Nanobody swaps against cyclic pyranopterin monophosphate synthase

An arginine on a helix of the target, with a long stem and a charged tip, marked the site where this nanobody was modelled. The site also took in a neighbouring loop and a strand. The target was cyclic pyranopterin monophosphate synthase from the Terrabacteria group. All structures and binding changes here were computed, not observed.

Target sequence: MVDVAGKPITSREALAECVVRMAPPTLRAVREGTPKGDALQVARVAGIMAAKRTSDLIPLCHPLPLASVDIDFEFVKGGVRVLARARVVGQTGVEMEALTAAAVAGLTLIDMTKGIERGVSIESVRLLEKSGGRSGTWKRPAAGGPR

Starting nanobody: QVQLVETGGGLVQPGGSLRLSCTASGFEFDDLYQNWVRQAPGKGLEWLSGINDRTGRAYYADSVKGRFTISRDNAKNTLYLQMNSLQPDDTAVYFCAKKGIEQPSDNGNEKVKTYWGQGTQVTVSS

Predicted structure:
């Protein structure tokens, strides 16, 4: 368990992404309806649940009373981009909650589409932004930047 | 602007039935699915059922298949969930949700918006 004694109680936020690659027919099915139903809504629910259960899955993460978990989607070239934002008022950050939410939502997109395309894959899971706490704000540099 | 309002929750005994309603207003975008989701006390969200507005096809989580029926009245812009054979494990706040797809942004990506209702409490106890 991380010791948080002495850290200030602040609003803390993290944004993570998961990029899921799929062929055009699979993307059309995600947009219009899959044989298993609404892939995006099922993935959203799975990701929100995963954020709230992150301490059950990541052994050294502290249980957090999350203030909010928001999952959004974008259709991108060749795939679906999951954006997971977690927020807490507390003494420790929510980076792992955001990352876990994004990853599990992405896995759920695979599960919902595997009957259409077995090759659907997660390309990346990564932190995009964090804010709050004493270390301040971090944002992932744009592709090709030095960082 | 966009609002979803759930009604029909309440207290029932095990084995009982309830019918939930979700009335939508303010939608001006293409929406292919409407869904029911619940959150039990101390537990996470659970997707229950969805219906495709265009085809009318309904989908169910295994946990509610055979007991719950989703339906829609397009004239009233209202989504329904008929819940039968309710058990204590069905105790939860029940939400409806809809989504839409926004026009491409500056980077060419289409964003998906999701709207939630406030939820309605269902309690199943002796």
């Amino acid at each position: 368990m991380v010791d948080v004694a002495g850290k200030p109680i602040t609003s803390r936020e993290a944004l993570a992404e998961c990029v899921v690659r799929m062929a055009p027919p699979t993307l059309r099915a995600v947009r219009e309806g899959t044989p298993k139903g609404d892939a995006l809504q099922v993935a959203r629910v799975a990701g929100i649940m995963a954020a709230k259960r992150t301490s059950d899955l990541i052994p050294l993460c502290h249980p957090l009373p999350l203030a909010s978990v928001d999952i959004d989607f974008e259709f991108v070239k060749g795939g679906v981009r999951v954006l997971a934002r977690a927020r807490v008022v507390g003494q420790t950050g929510v980076e792992m909650e955001a990352l876990t939410a994004a990853a599990v939502a992405g896995l759920t997109l695979i599960d919902m589409t595997k009957g259409i395309e077995r090759g659907v894959s997660i390309e990346s899971v990564r932190l995009l932004e964090k804010s709050g706490g004493r270390s301040g704000t971090w944002k992932r540099p744009a592709a090709g930047g030095p960082r | 602007q966009v609002q979803l309002v759930e009604t029909g929750g309440g207290l029932v005994q095990p084995g009982g039935s309830l019918r939930l309603s979700c009335t939508a207003s303010g939608f001006e975008f293409d929406d292919l699915y409407q869904n029911w989701v619940r959150q039990a006390p101390g537990k996470g969200l659970e997707w229950l059922s969805g219906i495709n507005d265009r085809t009318g096809r309904a989908y169910y989580a295994d946990s509610v298949k055979g007991r719950f029926t989703i339906s829609r009245d397009n004239a009233k812009n209202t989504l329904y969930l008929q819940m039968n054979s309710l058990q204590p494990d069905d105790t939860a706040v029940y939400f409806c949700a809809k989504k839409g797809i926004e026009q491409p942004s500056d980077n060419g990506n289409e964003k998906v918006k999701t709207y939630w209702g406030q939820g309605t409490q269902v309690t199943v106890s002796s």

Numbering is sequential along each chain and follows no antibody scheme. Each round made a swap in the parent, the best design up to then.

1. The binder with T114S was predicted to bind far more avidly than the starting design. In CDR3, serine kept threonine's hydrogen bond and packing with target Arg44. Binder Leu45 gained contact with target Val45, and binder Lys113 formed a salt bridge with target Asp72, while some other CDR3 packing lapsed. Dropping the methyl group may have let the surfaces settle together. The swap was kept.

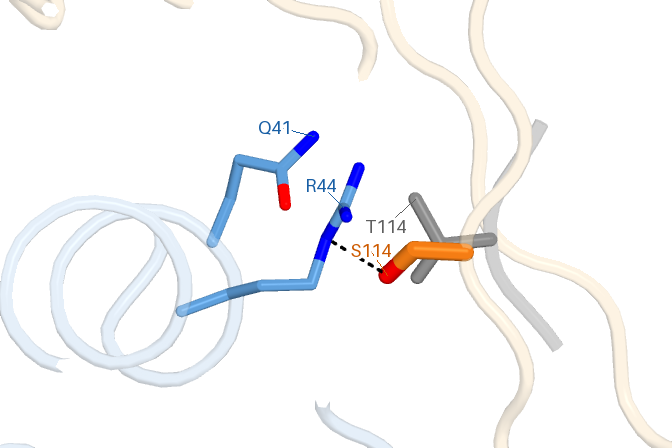
T114S beside target Gln41 and Arg44, with the old side chain gray, the new one orange and target residues blue. In every panel, a dashed line is a polar contact in that particular model; the description keeps to bonds found in a majority of the models.

2. With R57I in place, the binder roughly matched the parent in predicted binding. Arg57 in CDR2 had only grazed target Pro35, and isoleucine found no lasting contact, suggesting that neither contributed much. The parent stayed.

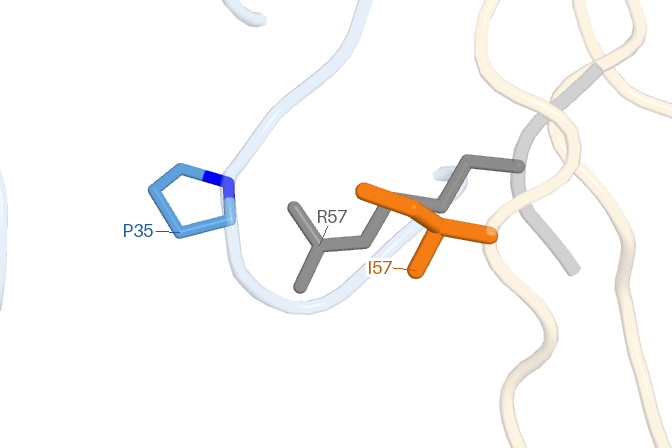
R57I beside target Pro35.

3. When K98H was introduced, the computed verdict for binding was impairment. Lys98 in CDR3 had just brushed target Gln41. Histidine made no steady contact, and binder Leu45 lost its packing against target Val45. These small changes did not clearly explain the decline. Lysine was retained.

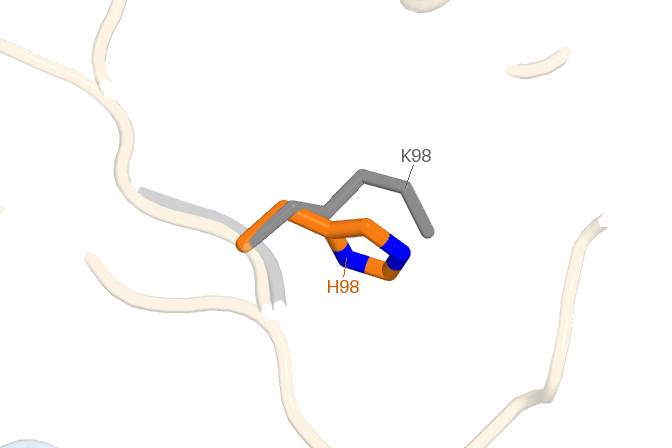
K98H, with no target residue close enough to draw.

4. K113E gave a binder predicted to be on par with the parent. Reversing this CDR3 charge removed the salt bridge and packing with target Asp72, leaving a glancing contact with target Arg44. The bridge thus appeared dispensable, and unlikely to account for the gain in round 1. The swap was set aside.

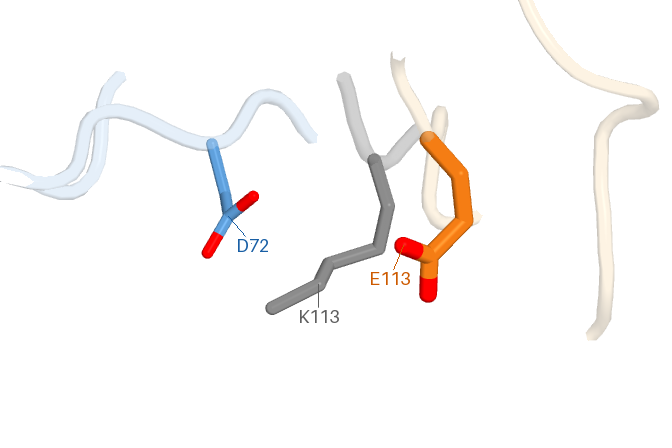
K113E beside target Asp72.

5. In the S105K variant, modelled recognition of the target was intact. Neither side chain at this CDR3 position engaged the target steadily. Binder Ile101 picked up target Phe75 and the bridge from binder Lys113 lapsed, with little net effect. The parent was unchanged.

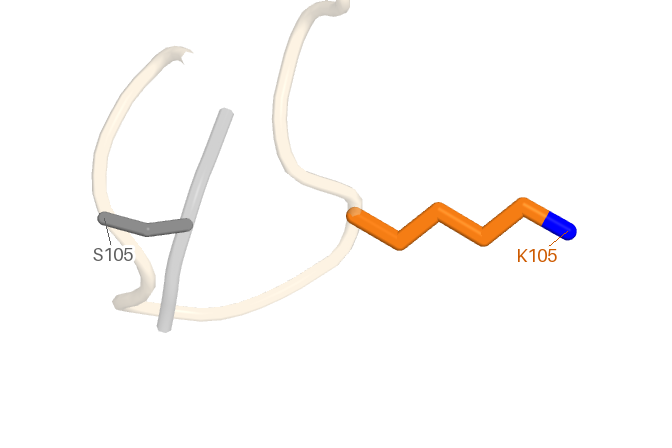
S105K, with the old binder laid onto the new pose and no target residue close enough to draw.

6. S114Y sent predicted binding far down against the parent. Tyrosine gave up serine's hydrogen bond to target Arg44, bonded instead to target Asp38 and the Gln41 backbone, and lay against Leu40, Gln41 and Arg44. Meanwhile, binder Val37 lost target Val45, and binder Lys99 moved off target Leu40 to the backbone of Val30 and Arg31. The ring probably won its contacts by displacing its neighbours. Serine stayed.

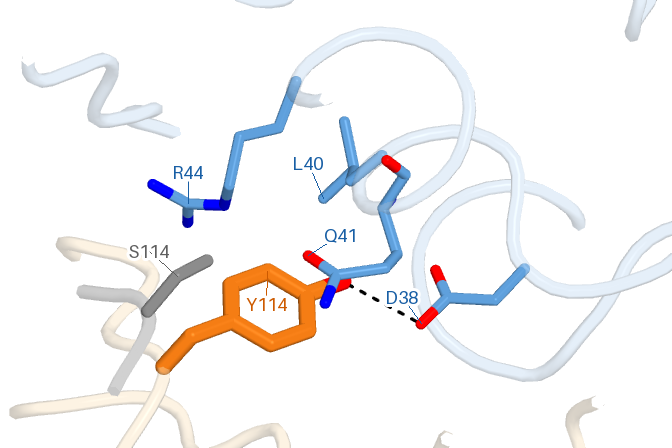
S114Y among target Asp38, Leu40, Gln41 and Arg44.

7. The binder with K99E was expected to bind more avidly than the parent. Lys99 in CDR3 had paired with target Asp38 and rested on Leu40. Glutamate instead formed a salt bridge with target Arg44 and a hydrogen bond to the Gln41 backbone. Arg44 also gained a bond to the backbone of binder Val112, while losing its bond to binder Ser114 and its packing with binder Trp116. The new arrangement apparently outweighed having a negative charge near Asp38. The parent became T114S/K99E.

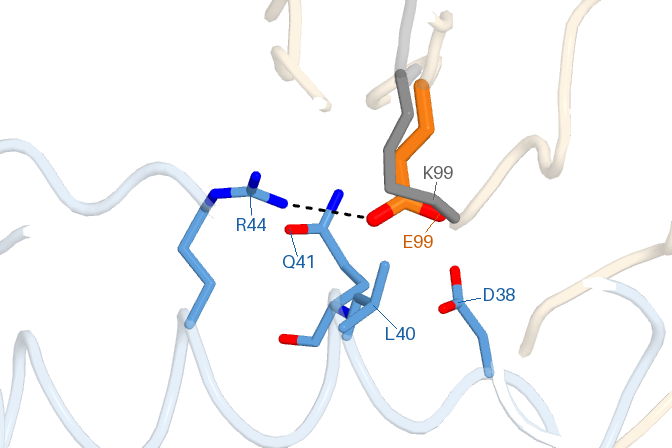
K99E among target Asp38, Leu40, Gln41 and Arg44.

8. With N109I in place, the binder was predicted to match the parent. Asn109 in CDR3 had lain against Glu74 and Val76 on the target strand, and isoleucine kept only Glu74. Added hydrophobicity brought no evident benefit, and the swap was dropped.

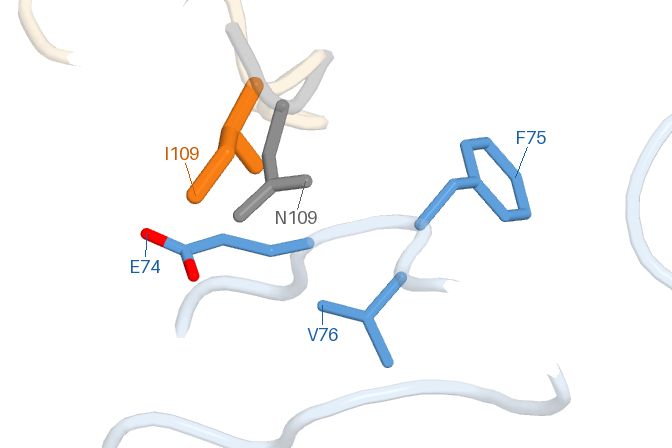
N109I beside target Glu74, Phe75 and Val76.

9. When N35Y was introduced, the computed verdict was severe impairment. Asn35 in CDR1 had hydrogen-bonded to target Asp38. Tyrosine still touched target Gln41 but bonded to Arg44 instead. Binder Val112 lost its bond to Arg44, binder Ser114 lost one it had by then made to Gln41, and binder Val37 left target Val45. A large ring seemed again to disrupt the polar centre. Asparagine stayed.

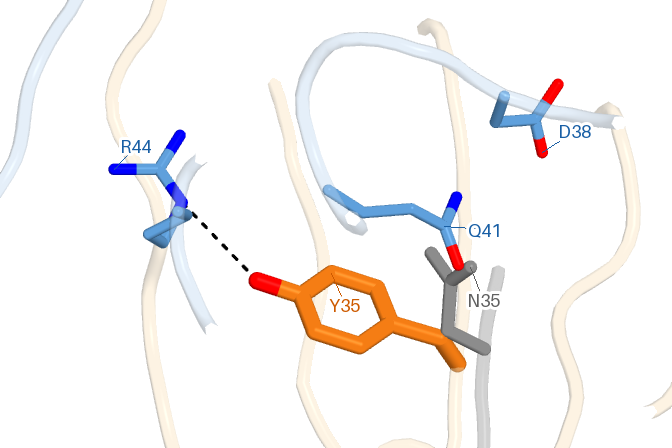
N35Y beside target Asp38, Gln41 and Arg44.

10. E110D left a binder modelled as on par with the parent. The shorter CDR3 acid preserved both the salt bridge with target Arg31 and the backbone pairing with target Phe75, so either length appeared to serve. Glutamate was retained.

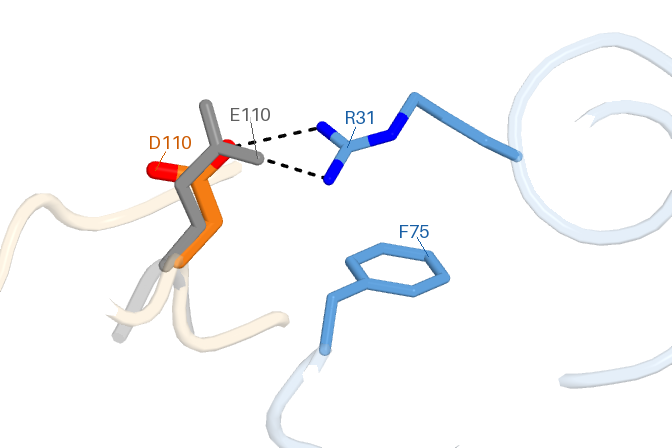
E110D beside target Arg31 and Phe75.

11. In the E99T variant, predicted recognition was poorer. Threonine replaced the like-charge approach to target Asp38 with a hydrogen bond, but surrendered the bridge to target Arg44 and the bond to the Gln41 backbone. Binder Val112 also lost its bond to Arg44. Glutamate's reach and charge seemed worth more than relief from repulsion, and it stayed.

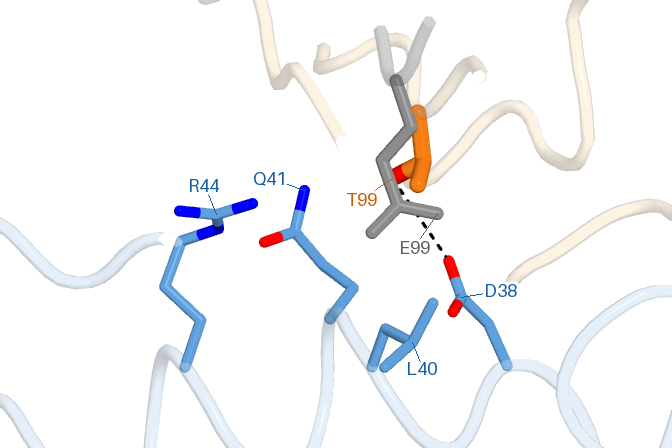
E99T among target Asp38, Leu40, Gln41 and Arg44.

12. Y33H moved computed binding up against the parent. In CDR1, histidine kept tyrosine's bond to the backbone of target Glu32 and its contact with Asp38, but left Gly33 and rested on Glu32. Binder Arg54 regained a salt bridge with Glu32, binder Trp47 reached target Gln41, and binder Tyr59 shifted from target Lys36 to Gly33. The smaller ring may have let its neighbours fit more closely. The parent became T114S/K99E/Y33H.

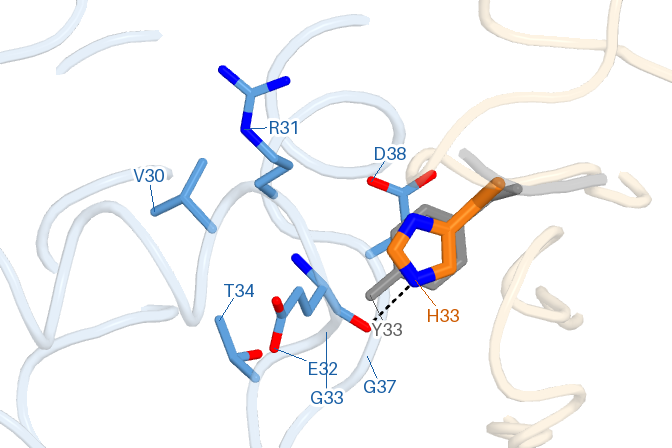
Y33H with nearby target residues, including Glu32, Gly33, Gly37 and Asp38.

13. The binder with D31G was predicted to bind about as avidly as the parent. Asp31 in CDR1 had leaned on target Arg31, whereas glycine only skimmed Arg31 and Glu32. That packing seemed to matter little, and the parent stood.

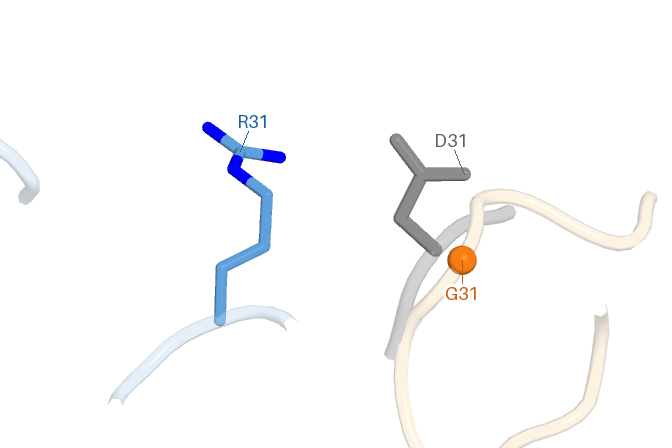
D31G beside target Arg31.

14. With A97T in place, modelled binding matched the parent's. At the base of CDR3, threonine turned a faint contact with target Gln41 into a hydrogen bond. The bond perhaps only repaid the cost of taking a hydroxyl out of water. The swap was not carried forward.

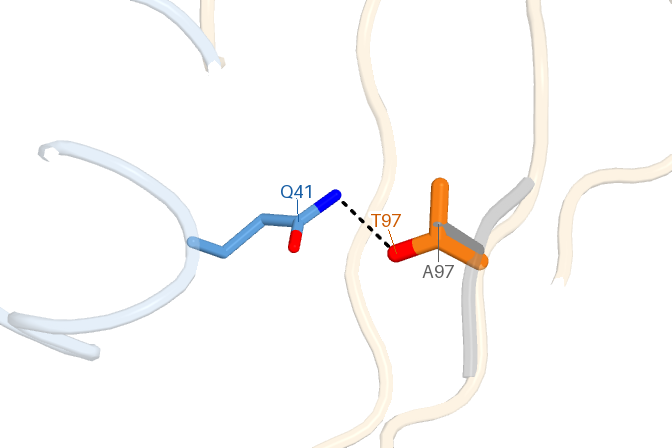
A97T beside target Gln41.

15. When S114E was introduced, the predicted verdict was impairment. Glutamate kept serine's bond to target Gln41 and its packing with Arg44, and added a salt bridge to that arginine. However, binder Val112 lost its bond to Arg44, and binder His33 lost its bond to target Glu32. Fitting in a longer acid probably cost more than the bridge returned. Serine was retained.

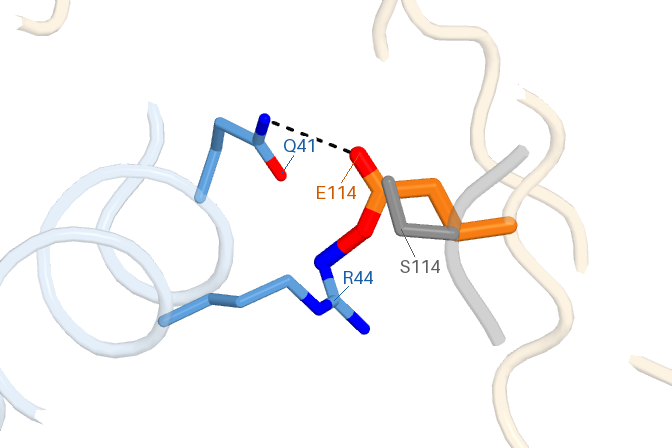
S114E beside target Gln41 and Arg44.

16. S114L gave a binder expected to be far poorer than the parent. Leucine pressed against target Arg44 and Phe73 but could not hydrogen-bond to Gln41 through its side chain. The same bonds from binder Val112 and His33 vanished, and binder Trp47 left Gln41. This again suggested a space suited to a small polar residue, and the swap was dropped.

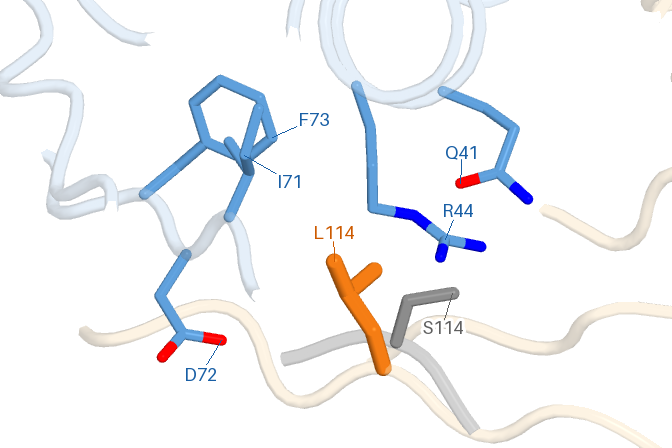
S114L among target Gln41, Arg44, Ile71, Asp72 and Phe73.

17. In the N109L variant, computed recognition was intact. Leucine touched target Val76 as asparagine had. As with isoleucine, a hydrophobic side chain offered no apparent advantage here, and the parent stayed.

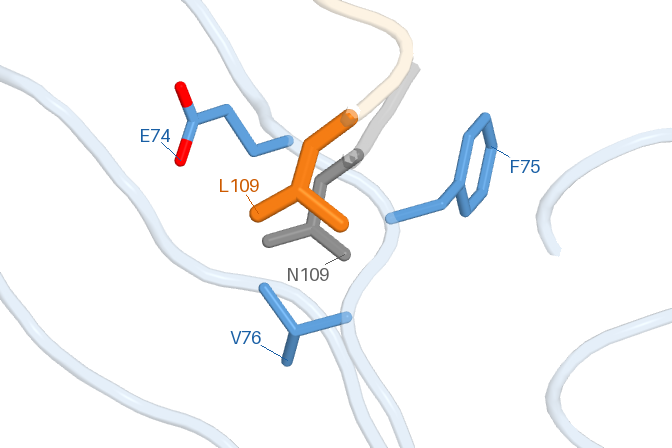
N109L beside target Glu74, Phe75 and Val76.

The best design was Y33H/K99E/T114S. It was predicted to bind far better than the start, and its interface was modelled with confidence.

Final nanobody: QVQLVETGGGLVQPGGSLRLSCTASGFEFDDLHQNWVRQAPGKGLEWLSGINDRTGRAYYADSVKGRFTISRDNAKNTLYLQMNSLQPDDTAVYFCAKEGIEQPSDNGNEKVKSYWGQGTQVTVSS

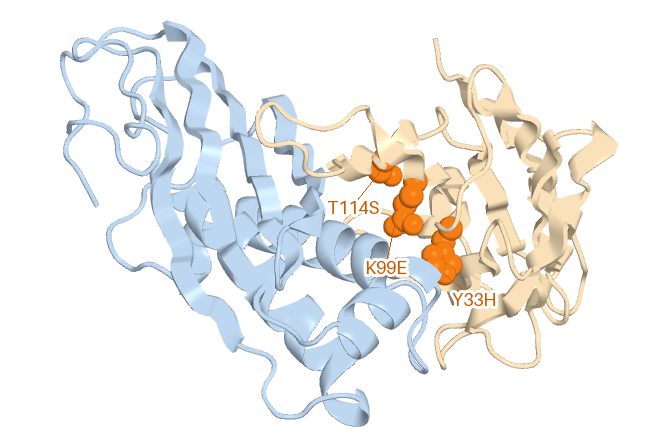
The final complex, with the target pale blue, the binder pale orange and the side chains changed by Y33H/K99E/T114S as orange spheres.

The predictions favored a close polar fit around target Asp38, Gln41 and Arg44. On the binder, that meant small, unbranched serine at 114, glutamate over lysine or threonine at 99, and asparagine over tyrosine at 35. Histidine was preferred to tyrosine at 33, beside target Glu32, and lysine to histidine at 98, for unclear reasons.

Around that centre, binder residues 110 and 112 paired their backbones with the target strand at Phe75 and Phe73, and either acid at 110 reached target Arg31. Framework Val37, Leu45 and Trp47 covered target Val45, Ile48 and Val42, while binder Asn52 and Arg54 held target Glu32, although none of these binder residues was varied. Binder positions 31, 57, 97, 105, 109 and 113 tolerated the swaps tried without gain. The predictions mainly disfavored bulk at 35 and 114, where even a new hydrogen bond or salt bridge came with the loss of neighbouring contacts.